Student: The starting design is an 86-residue minibinder with this sequence: DKIYSLEEILGILKDILEALPPELPFLFFRLALITFDDYRKNGLAVPDPNVKKNYLFSEKSFQEVMDIFQDFLDHPEKFEELADLV

Its target is an HPt domain-containing protein from Thauera: MGAHTYLHFDPDGLLADLFDNIDIVRSVLDTFAKWKDSVHAELRTATDNADAVHLARITHTLRGSLAQIHARPALELSRALEARCKNSTEFRPQAADTEALQRELQAVADDIAHYLASI

The predicted pose of the binder on its target:
Amino acid sequence: MGAHTYLHFDPDGLLADLFDNIDIVRSVLDTFAKWKDSVHAELRTATDNADAVHLARITHTLRGSLAQIHARPALELSRALEARCKNSTEFRPQAADTEALQRELQAVADDIAHYLASI
Amino acid sequence: DKIYSLEEILGILKDILEALPPELPFLFFRLALITFDDYRKNGLAVPDPNVKKNYLFSEKSFQEVMDIFQDFLDHPEKFEELADLV
């Protein structure tokens, strides 16, 4: 087991939450990695339509999953974007508005892939 | 009379997570963790004296947990507020 430090999520915290059961940890992380592609597509659809209501729903759903895997940077970006959607009736999200979140989600996926290869 | 382990429940949880539509696994995972914490705190999931980080459930408690999981599978919309806890 390598001494790698993960910046984008906390696999040690997730493992502890799941009673050191590595098989469940693997299943949760595989599920998240597969789900990420759907999230990317939904973020694009919401920004293509300038649809703040749709974007608020996506970011709200993301908060739950990101909290569960301890992906704090992505969680913070999702919270901020959700708040922006909810605090302004005139916000019309554009592709640039989700760029940081999409990059961070990819970084989470990259950390997950590295972690899964190491166990 | 039969005793069930947390490990057995986690195996069922894994099977459920793999079968759910993509948007539901984390909500279900959160339900499972809240349920385990509740059962541990109320003495219904008892530490295994022989296996560290394992817990033991009576047949009644195991069936109650399975009923909770089944209720989620049948009616996931009832549990949407769990996403608000983050």

How does the binder sit on it?

Tutor: The structures and the changes in binding are all computed predictions, not measurements. The binder's L6, F36 and Y55 gather around F19 in a target loop, while its K53 forms a salt bridge with the neighbouring D20. On binder helix 1, L10 meets target N21 and I24, and K14 also reaches I24. Helix 2 lies against the target's helices, with P25 on T31, F26 on W35 and S65, F29 among L14, L18, V28 and Q68, and R30 on Q68. At the binder's far end, D84 hydrogen-bonds to target H60, and V86 rests by target R63.

Student: What does L13M, in binder helix 1, do?

Tutor: It ranks about the same as the start, which remains the running best. Leucine only grazes target I24, and methionine finds no lasting partner. A backbone hydrogen bond from binder V86 to target R63 also disappears, at no evident cost.

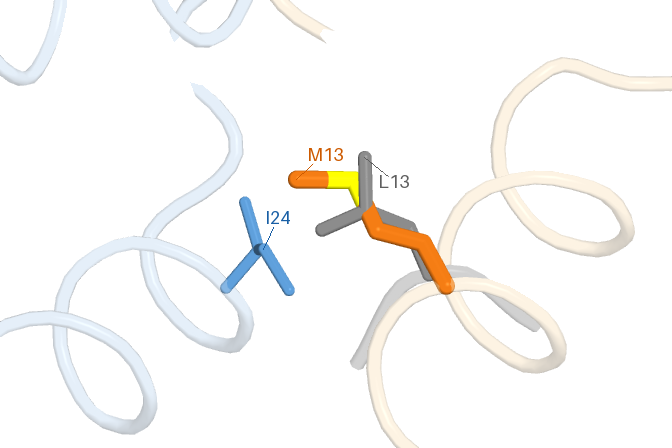
L13M beside target I24, with the old side chain in gray, the new one in orange and target residues in blue. Each close-up shows one of several predicted models, with close polar atoms joined by dashes; the text follows the consensus of the predictions, so the two can differ.

Student: And Y55D, in a binder loop?

Tutor: That ranks far worse, so tyrosine stays. Y55 lies against target F19, whereas the aspartate variant cannot be placed reliably on the target. A small charged group is probably a poor substitute for a ring beside phenylalanine.

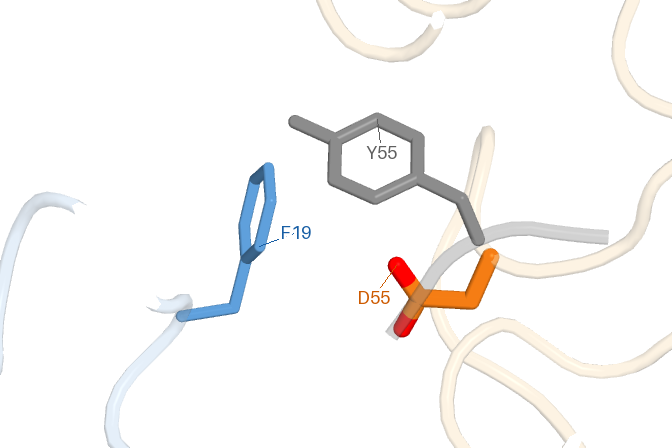
Y55D shown with target F19.

Student: How does E7Q in helix 1 fare?

Tutor: It ranks better and becomes the running best. Glutamate has no settled contact, but glutamine hydrogen-bonds to target N21, and binder L10 now reaches target F19. An amide can donate hydrogen bonds as well as accept them, and shedding a negative charge may help near the target's acidic D20 and D23.

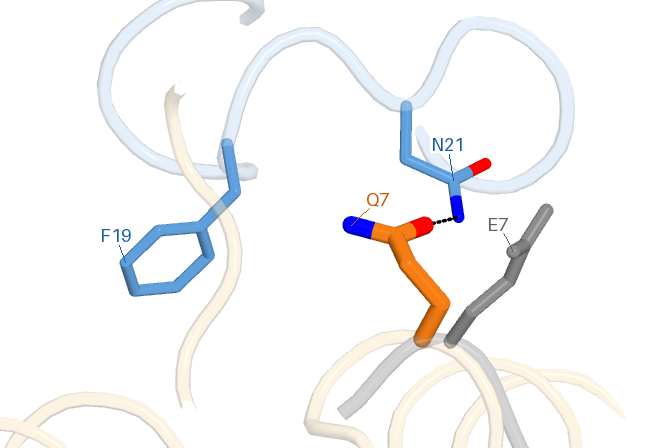
E7Q with target F19 and N21.

Student: What happens with K53G, in the binder loop?

Tutor: It is predicted to weaken binding greatly and is dropped. Lysine lies against target D20 and pairs with its charge, while glycine merely brushes target F19. Losing the side chain's contact with D20 is a plausible cause, and glycine may also loosen the loop.

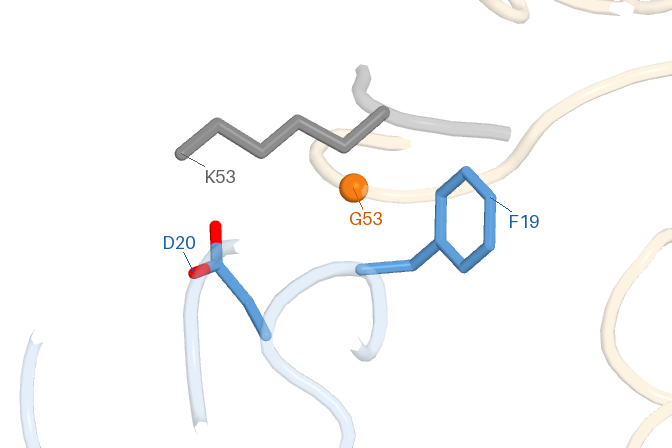
K53G near target F19 and D20.

Student: What about F29L in helix 2?

Tutor: This step ranks far better, and L29 joins Q7 in the running best. Phenylalanine contacts target L14, L18 and Q68, whereas leucine sits against V28 and Q68. Binder L33 gains contact with target L18, though binder F26 loses a backbone hydrogen bond to target Q68. The smaller hydrophobic side chain may let the helix settle more snugly.

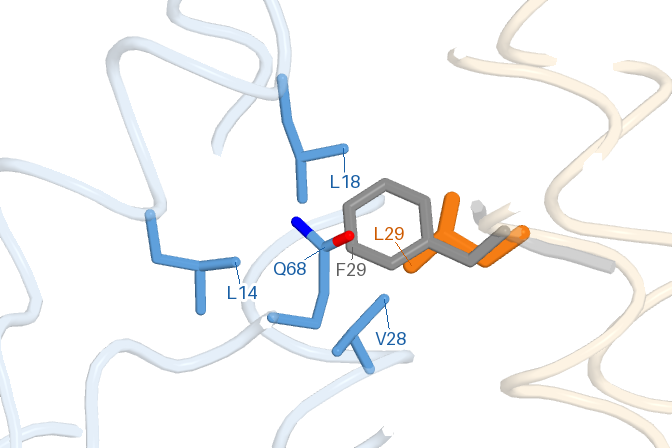
F29L among target L14, L18, V28 and Q68.

Student: How does V86D, at the binder's C-terminus, compare?

Tutor: Predicted binding is essentially unchanged, so valine is kept. It touches target R63 and A67, with a backbone hydrogen bond to R63. Aspartate instead forms salt bridges with target R63 and R79. These may simply offset the lost contacts, since charge pairs exposed to water often bring little net gain.

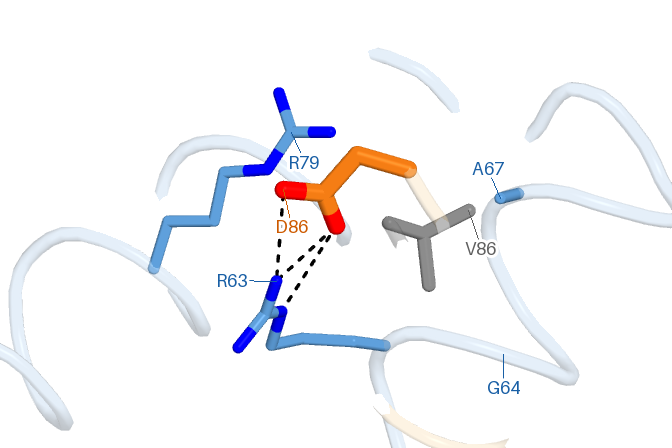
V86D with target R63, G64, A67 and R79.

Student: Suppose helix 1 takes L6E and K14E together.

Tutor: The pair ranks far worse, and neither is kept. Binder L6 rests on target F19, which E6 hardly reaches. K14 lies along target D23 and S27, while E14 meets D23 and I24, bringing like charges together. Hydrogen bonds from binder Q7 to the target's F19 backbone and from binder E18 to target S27 are also lost. Both poorer hydrophobic contact and repulsion could contribute, but this step cannot separate them.

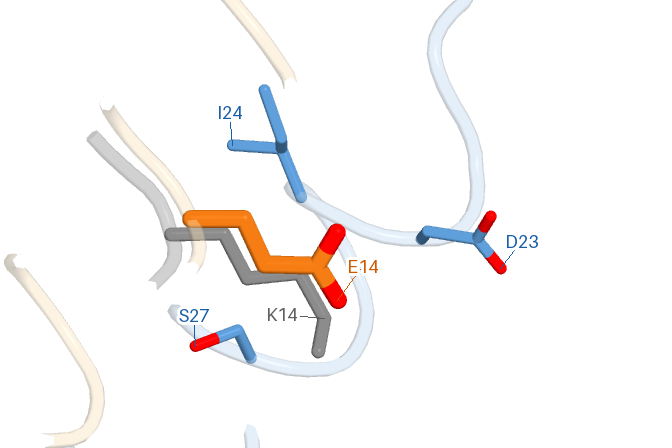
K14E beside target D23, I24 and S27.

Student: What does L33V do in helix 2?

Tutor: It is predicted to weaken binding sharply, so leucine stays. L33 presses against target L18, but valine only skims D17, L18 and Q68. Binder Q7 loses its bond to the target's F19 backbone, and binder F26 leaves target Q68. New contacts with target T31 and H60 do not make up the difference. Valine, shorter and branched near the backbone, seems to lack the necessary reach.

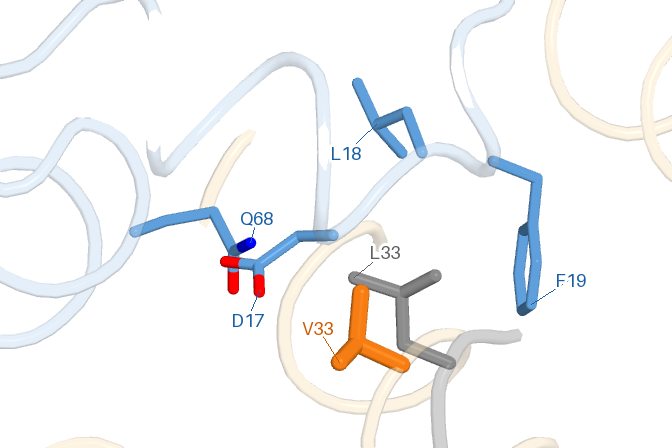
L33V with target D17, L18, F19 and Q68.

Student: And F36I, further along that helix?

Tutor: It ranks level with the running best and is not adopted. Both side chains lie against target F19, suggesting that an aliphatic group can stand in for the ring. Binder Q7 loses its bond to the F19 backbone here too, so that loss alone is unlikely to explain the previous two results.

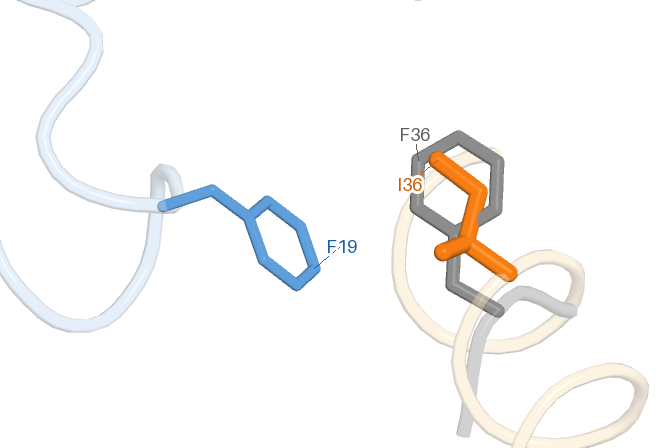
F36I next to target F19.

Student: What comes of R40K, also in helix 2?

Tutor: The ranking hardly moves, and arginine remains. R40 leans on target F19, while lysine keeps the positive charge but makes only glancing contact. The closer fit apparently adds little.

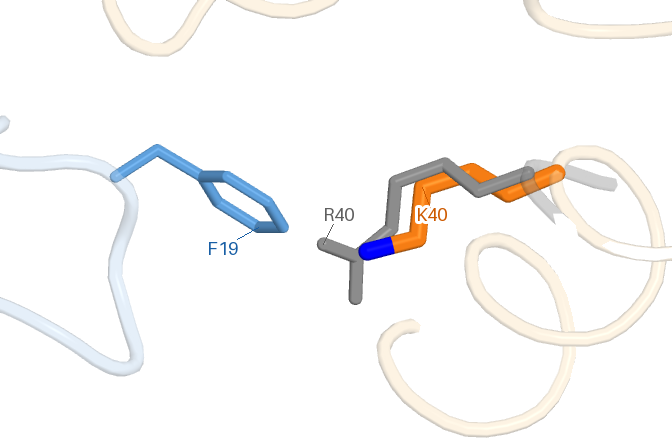
R40K shown with target F19.

Student: Back at the C-terminus, what about V86P?

Tutor: It ranks about the same, leaving the running best as it is. Proline gives up valine's contacts with target R63 and A67, including the backbone hydrogen bond, and makes no stable ones of its own. That suggests the terminal residue carries little of the interface.

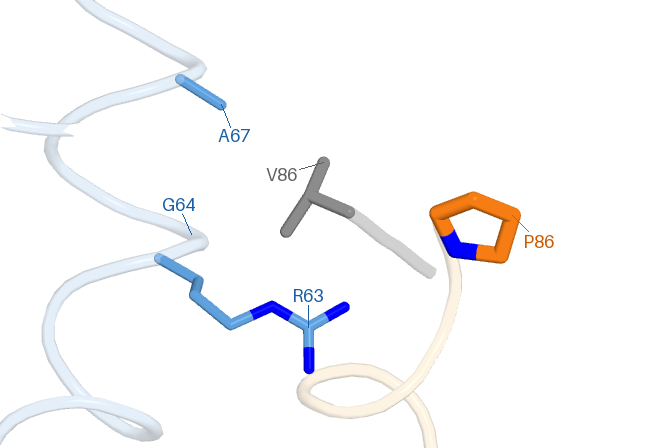
V86P with target R63, G64 and A67.

Student: How do L29I in helix 2 and A83N in helix 4 do together?

Tutor: They leave predicted binding much as it is, and neither is carried forward. Isoleucine meets target V28 and Q68 just as leucine does, while asparagine rests against target H60, which alanine scarcely touches. Either aliphatic residue may suit position 29, although opposing effects of the two replacements cannot be excluded.

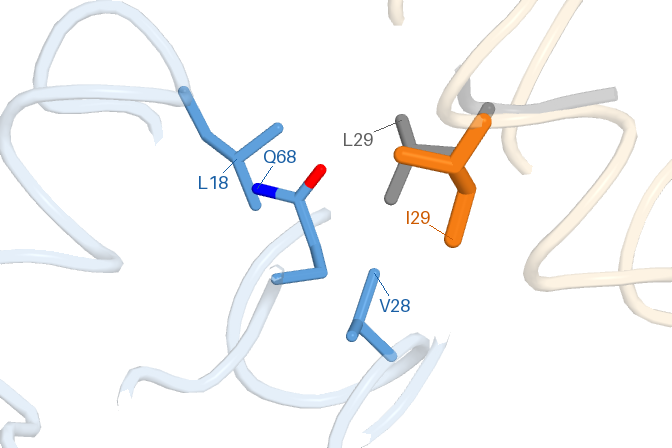
L29I among target L18, V28 and Q68.

Student: What does K53S do in the binder loop?

Tutor: It ranks on a par with the running best, which keeps lysine. In that design K53 contacts target F19 and D20 without a salt bridge. Serine preserves both contacts and hydrogen-bonds to D20, so a positive charge appears dispensable. Unlike glycine, serine still offers the aspartate a polar side chain.

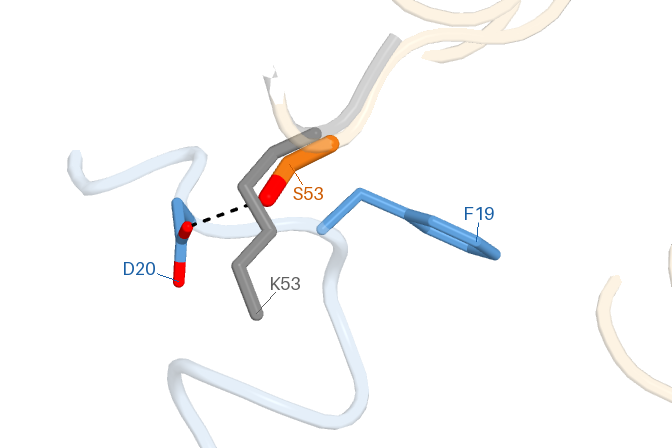
K53S beside target F19 and D20.

Student: And K53V?

Tutor: Valine ranks far worse and is set aside. Where lysine meets target F19 and D20, this variant has no dependable bound arrangement, so there are no new contacts to interpret. Taken with glycine and serine, it suggests that the position needs a side chain able to donate a hydrogen bond near D20.

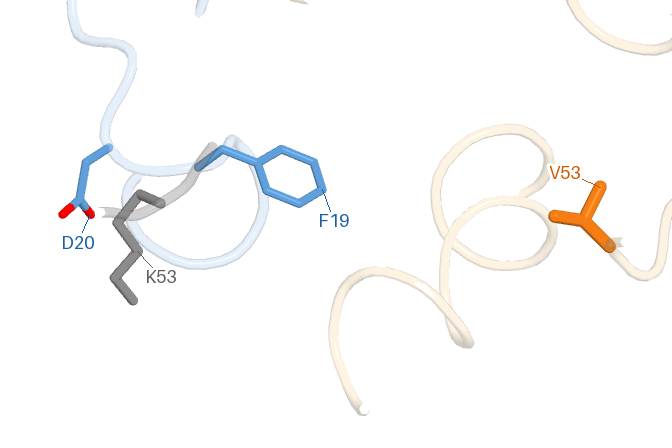
K53V laid onto the earlier design's pose, with target F19 and D20.

Student: What about P22W, in the loop before helix 2, combined with D84H in helix 4?

Tutor: That combination ranks worse and is not kept. Proline only grazes target W35, whereas tryptophan lies against W35 and T61, and binder L29 gains contact with target L18. Histidine, however, loses aspartate's hydrogen bond and contact with target H60. The cost could come from that loss or from exchanging a rigid loop proline for a bulky residue, and neither replacement is isolated here.

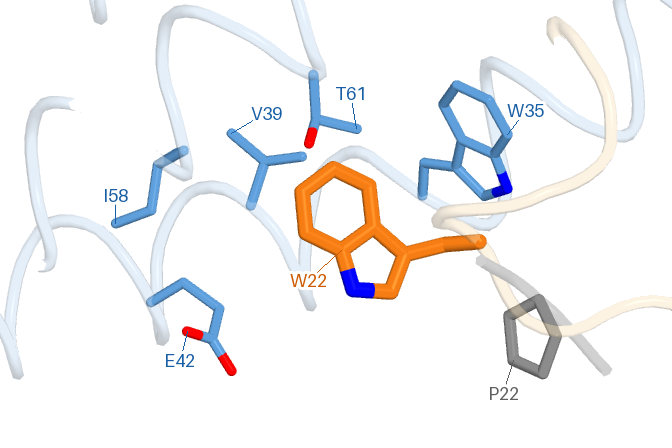
P22W with target W35, V39, E42, I58 and T61.

Student: How does V86L fare?

Tutor: There is no appreciable change in rank, so valine stays. Leucine trades valine's hold on target R63 and A67 for faint contact with R63 and G64. With aspartate and proline also tolerated, this position shows no clear preference.

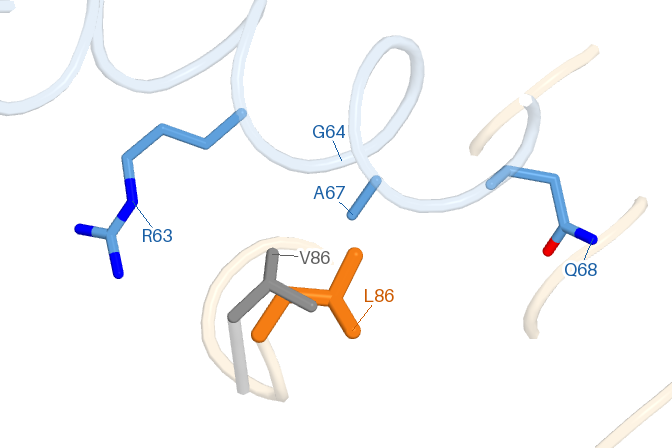
V86L near target R63, G64, A67 and Q68.

Student: What happens with D84L on its own?

Tutor: Predicted binding holds about steady, and aspartate is retained. Leucine still rests on target H60 but cannot form aspartate's hydrogen bond. That bond therefore seems inessential, at least while contact with H60 remains.

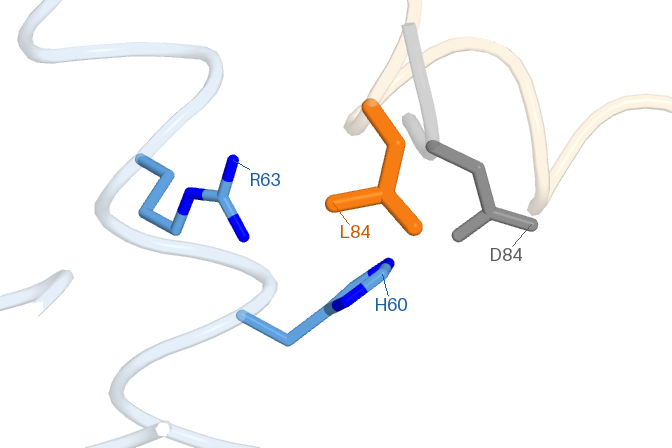
D84L beside target H60 and R63.

Student: And L17I in helix 1 together with A83R in helix 4?

Tutor: The pair is predicted to strengthen binding, and both enter the running best. L17 sits against target I24, while isoleucine lightly touches I24, V28 and T31. Alanine barely reaches target H60, whereas the longer arginine lies against target T61. The added reach may help, as may a shifted fit of helix 1, but the credit belongs to the pair.

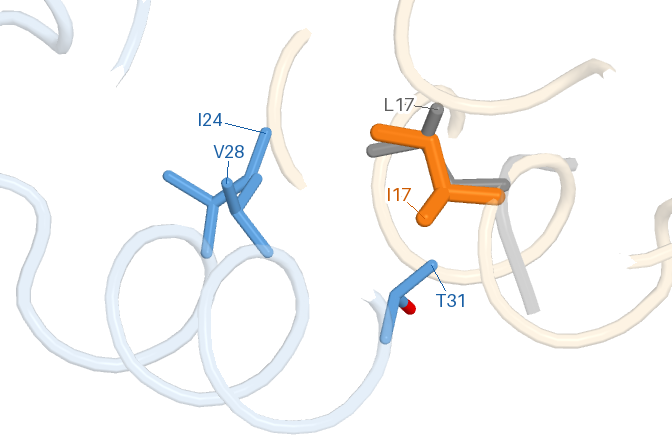
L17I with target I24, V28 and T31.

Student: What does Y55W do in the binder loop?

Tutor: It ranks about equal to the new running best, so tyrosine remains. Either ring lies against target F19. Given the result with aspartate, a broad aromatic face seems to matter more than which ring supplies it.

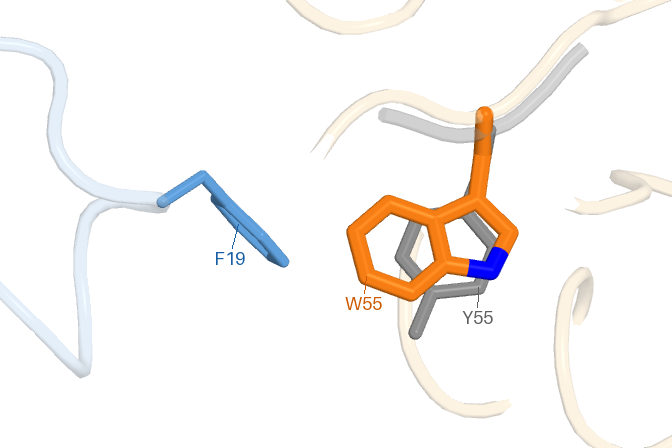
Y55W next to target F19.

Student: Which design ranks best overall?

Tutor: The one carrying E7Q, L17I, F29L and A83R. It ranks far better than the start, and its interface is predicted with confidence. Its sequence is: DKIYSLQEILGILKDIIEALPPELPFLFLRLALITFDDYRKNGLAVPDPNVKKNYLFSEKSFQEVMDIFQDFLDHPEKFEELRDLV

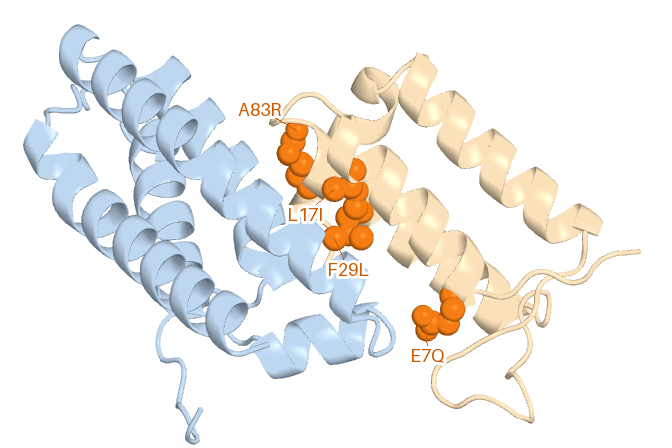
The whole final complex, with the target in pale blue, the binder in pale orange and side chains that differ from the start as orange spheres.

Student: So what does this target want from a binder?

Tutor: The predictions favor hydrophobic cover around target F19, with polar partners for its neighbours. On the binder, that means an aromatic residue at 55, phenylalanine or isoleucine at 36, and probably leucine at 6. Glutamine at 7 suits target N21 and the F19 backbone, while lysine or serine at 53 suits target D20.

Against the target's L18, V28 and Q68, they favor carefully sized aliphatic side chains on helix 2: leucine, or perhaps isoleucine, at 29 and leucine at 33. Binder F26 also lies across this face in the final model, though no step tests it. I17 and R83 are favored together, while binder positions 13, 40 and 86 tolerate the replacements tried, and 84 accepts leucine.

The predictions argue against aspartate at 55, glycine or valine at 53, valine at 33 and the bulkier phenylalanine at 29. They also disfavor combining W22 with H84, and placing glutamates at both 6 and 14, where the binder faces an already acidic stretch of the target.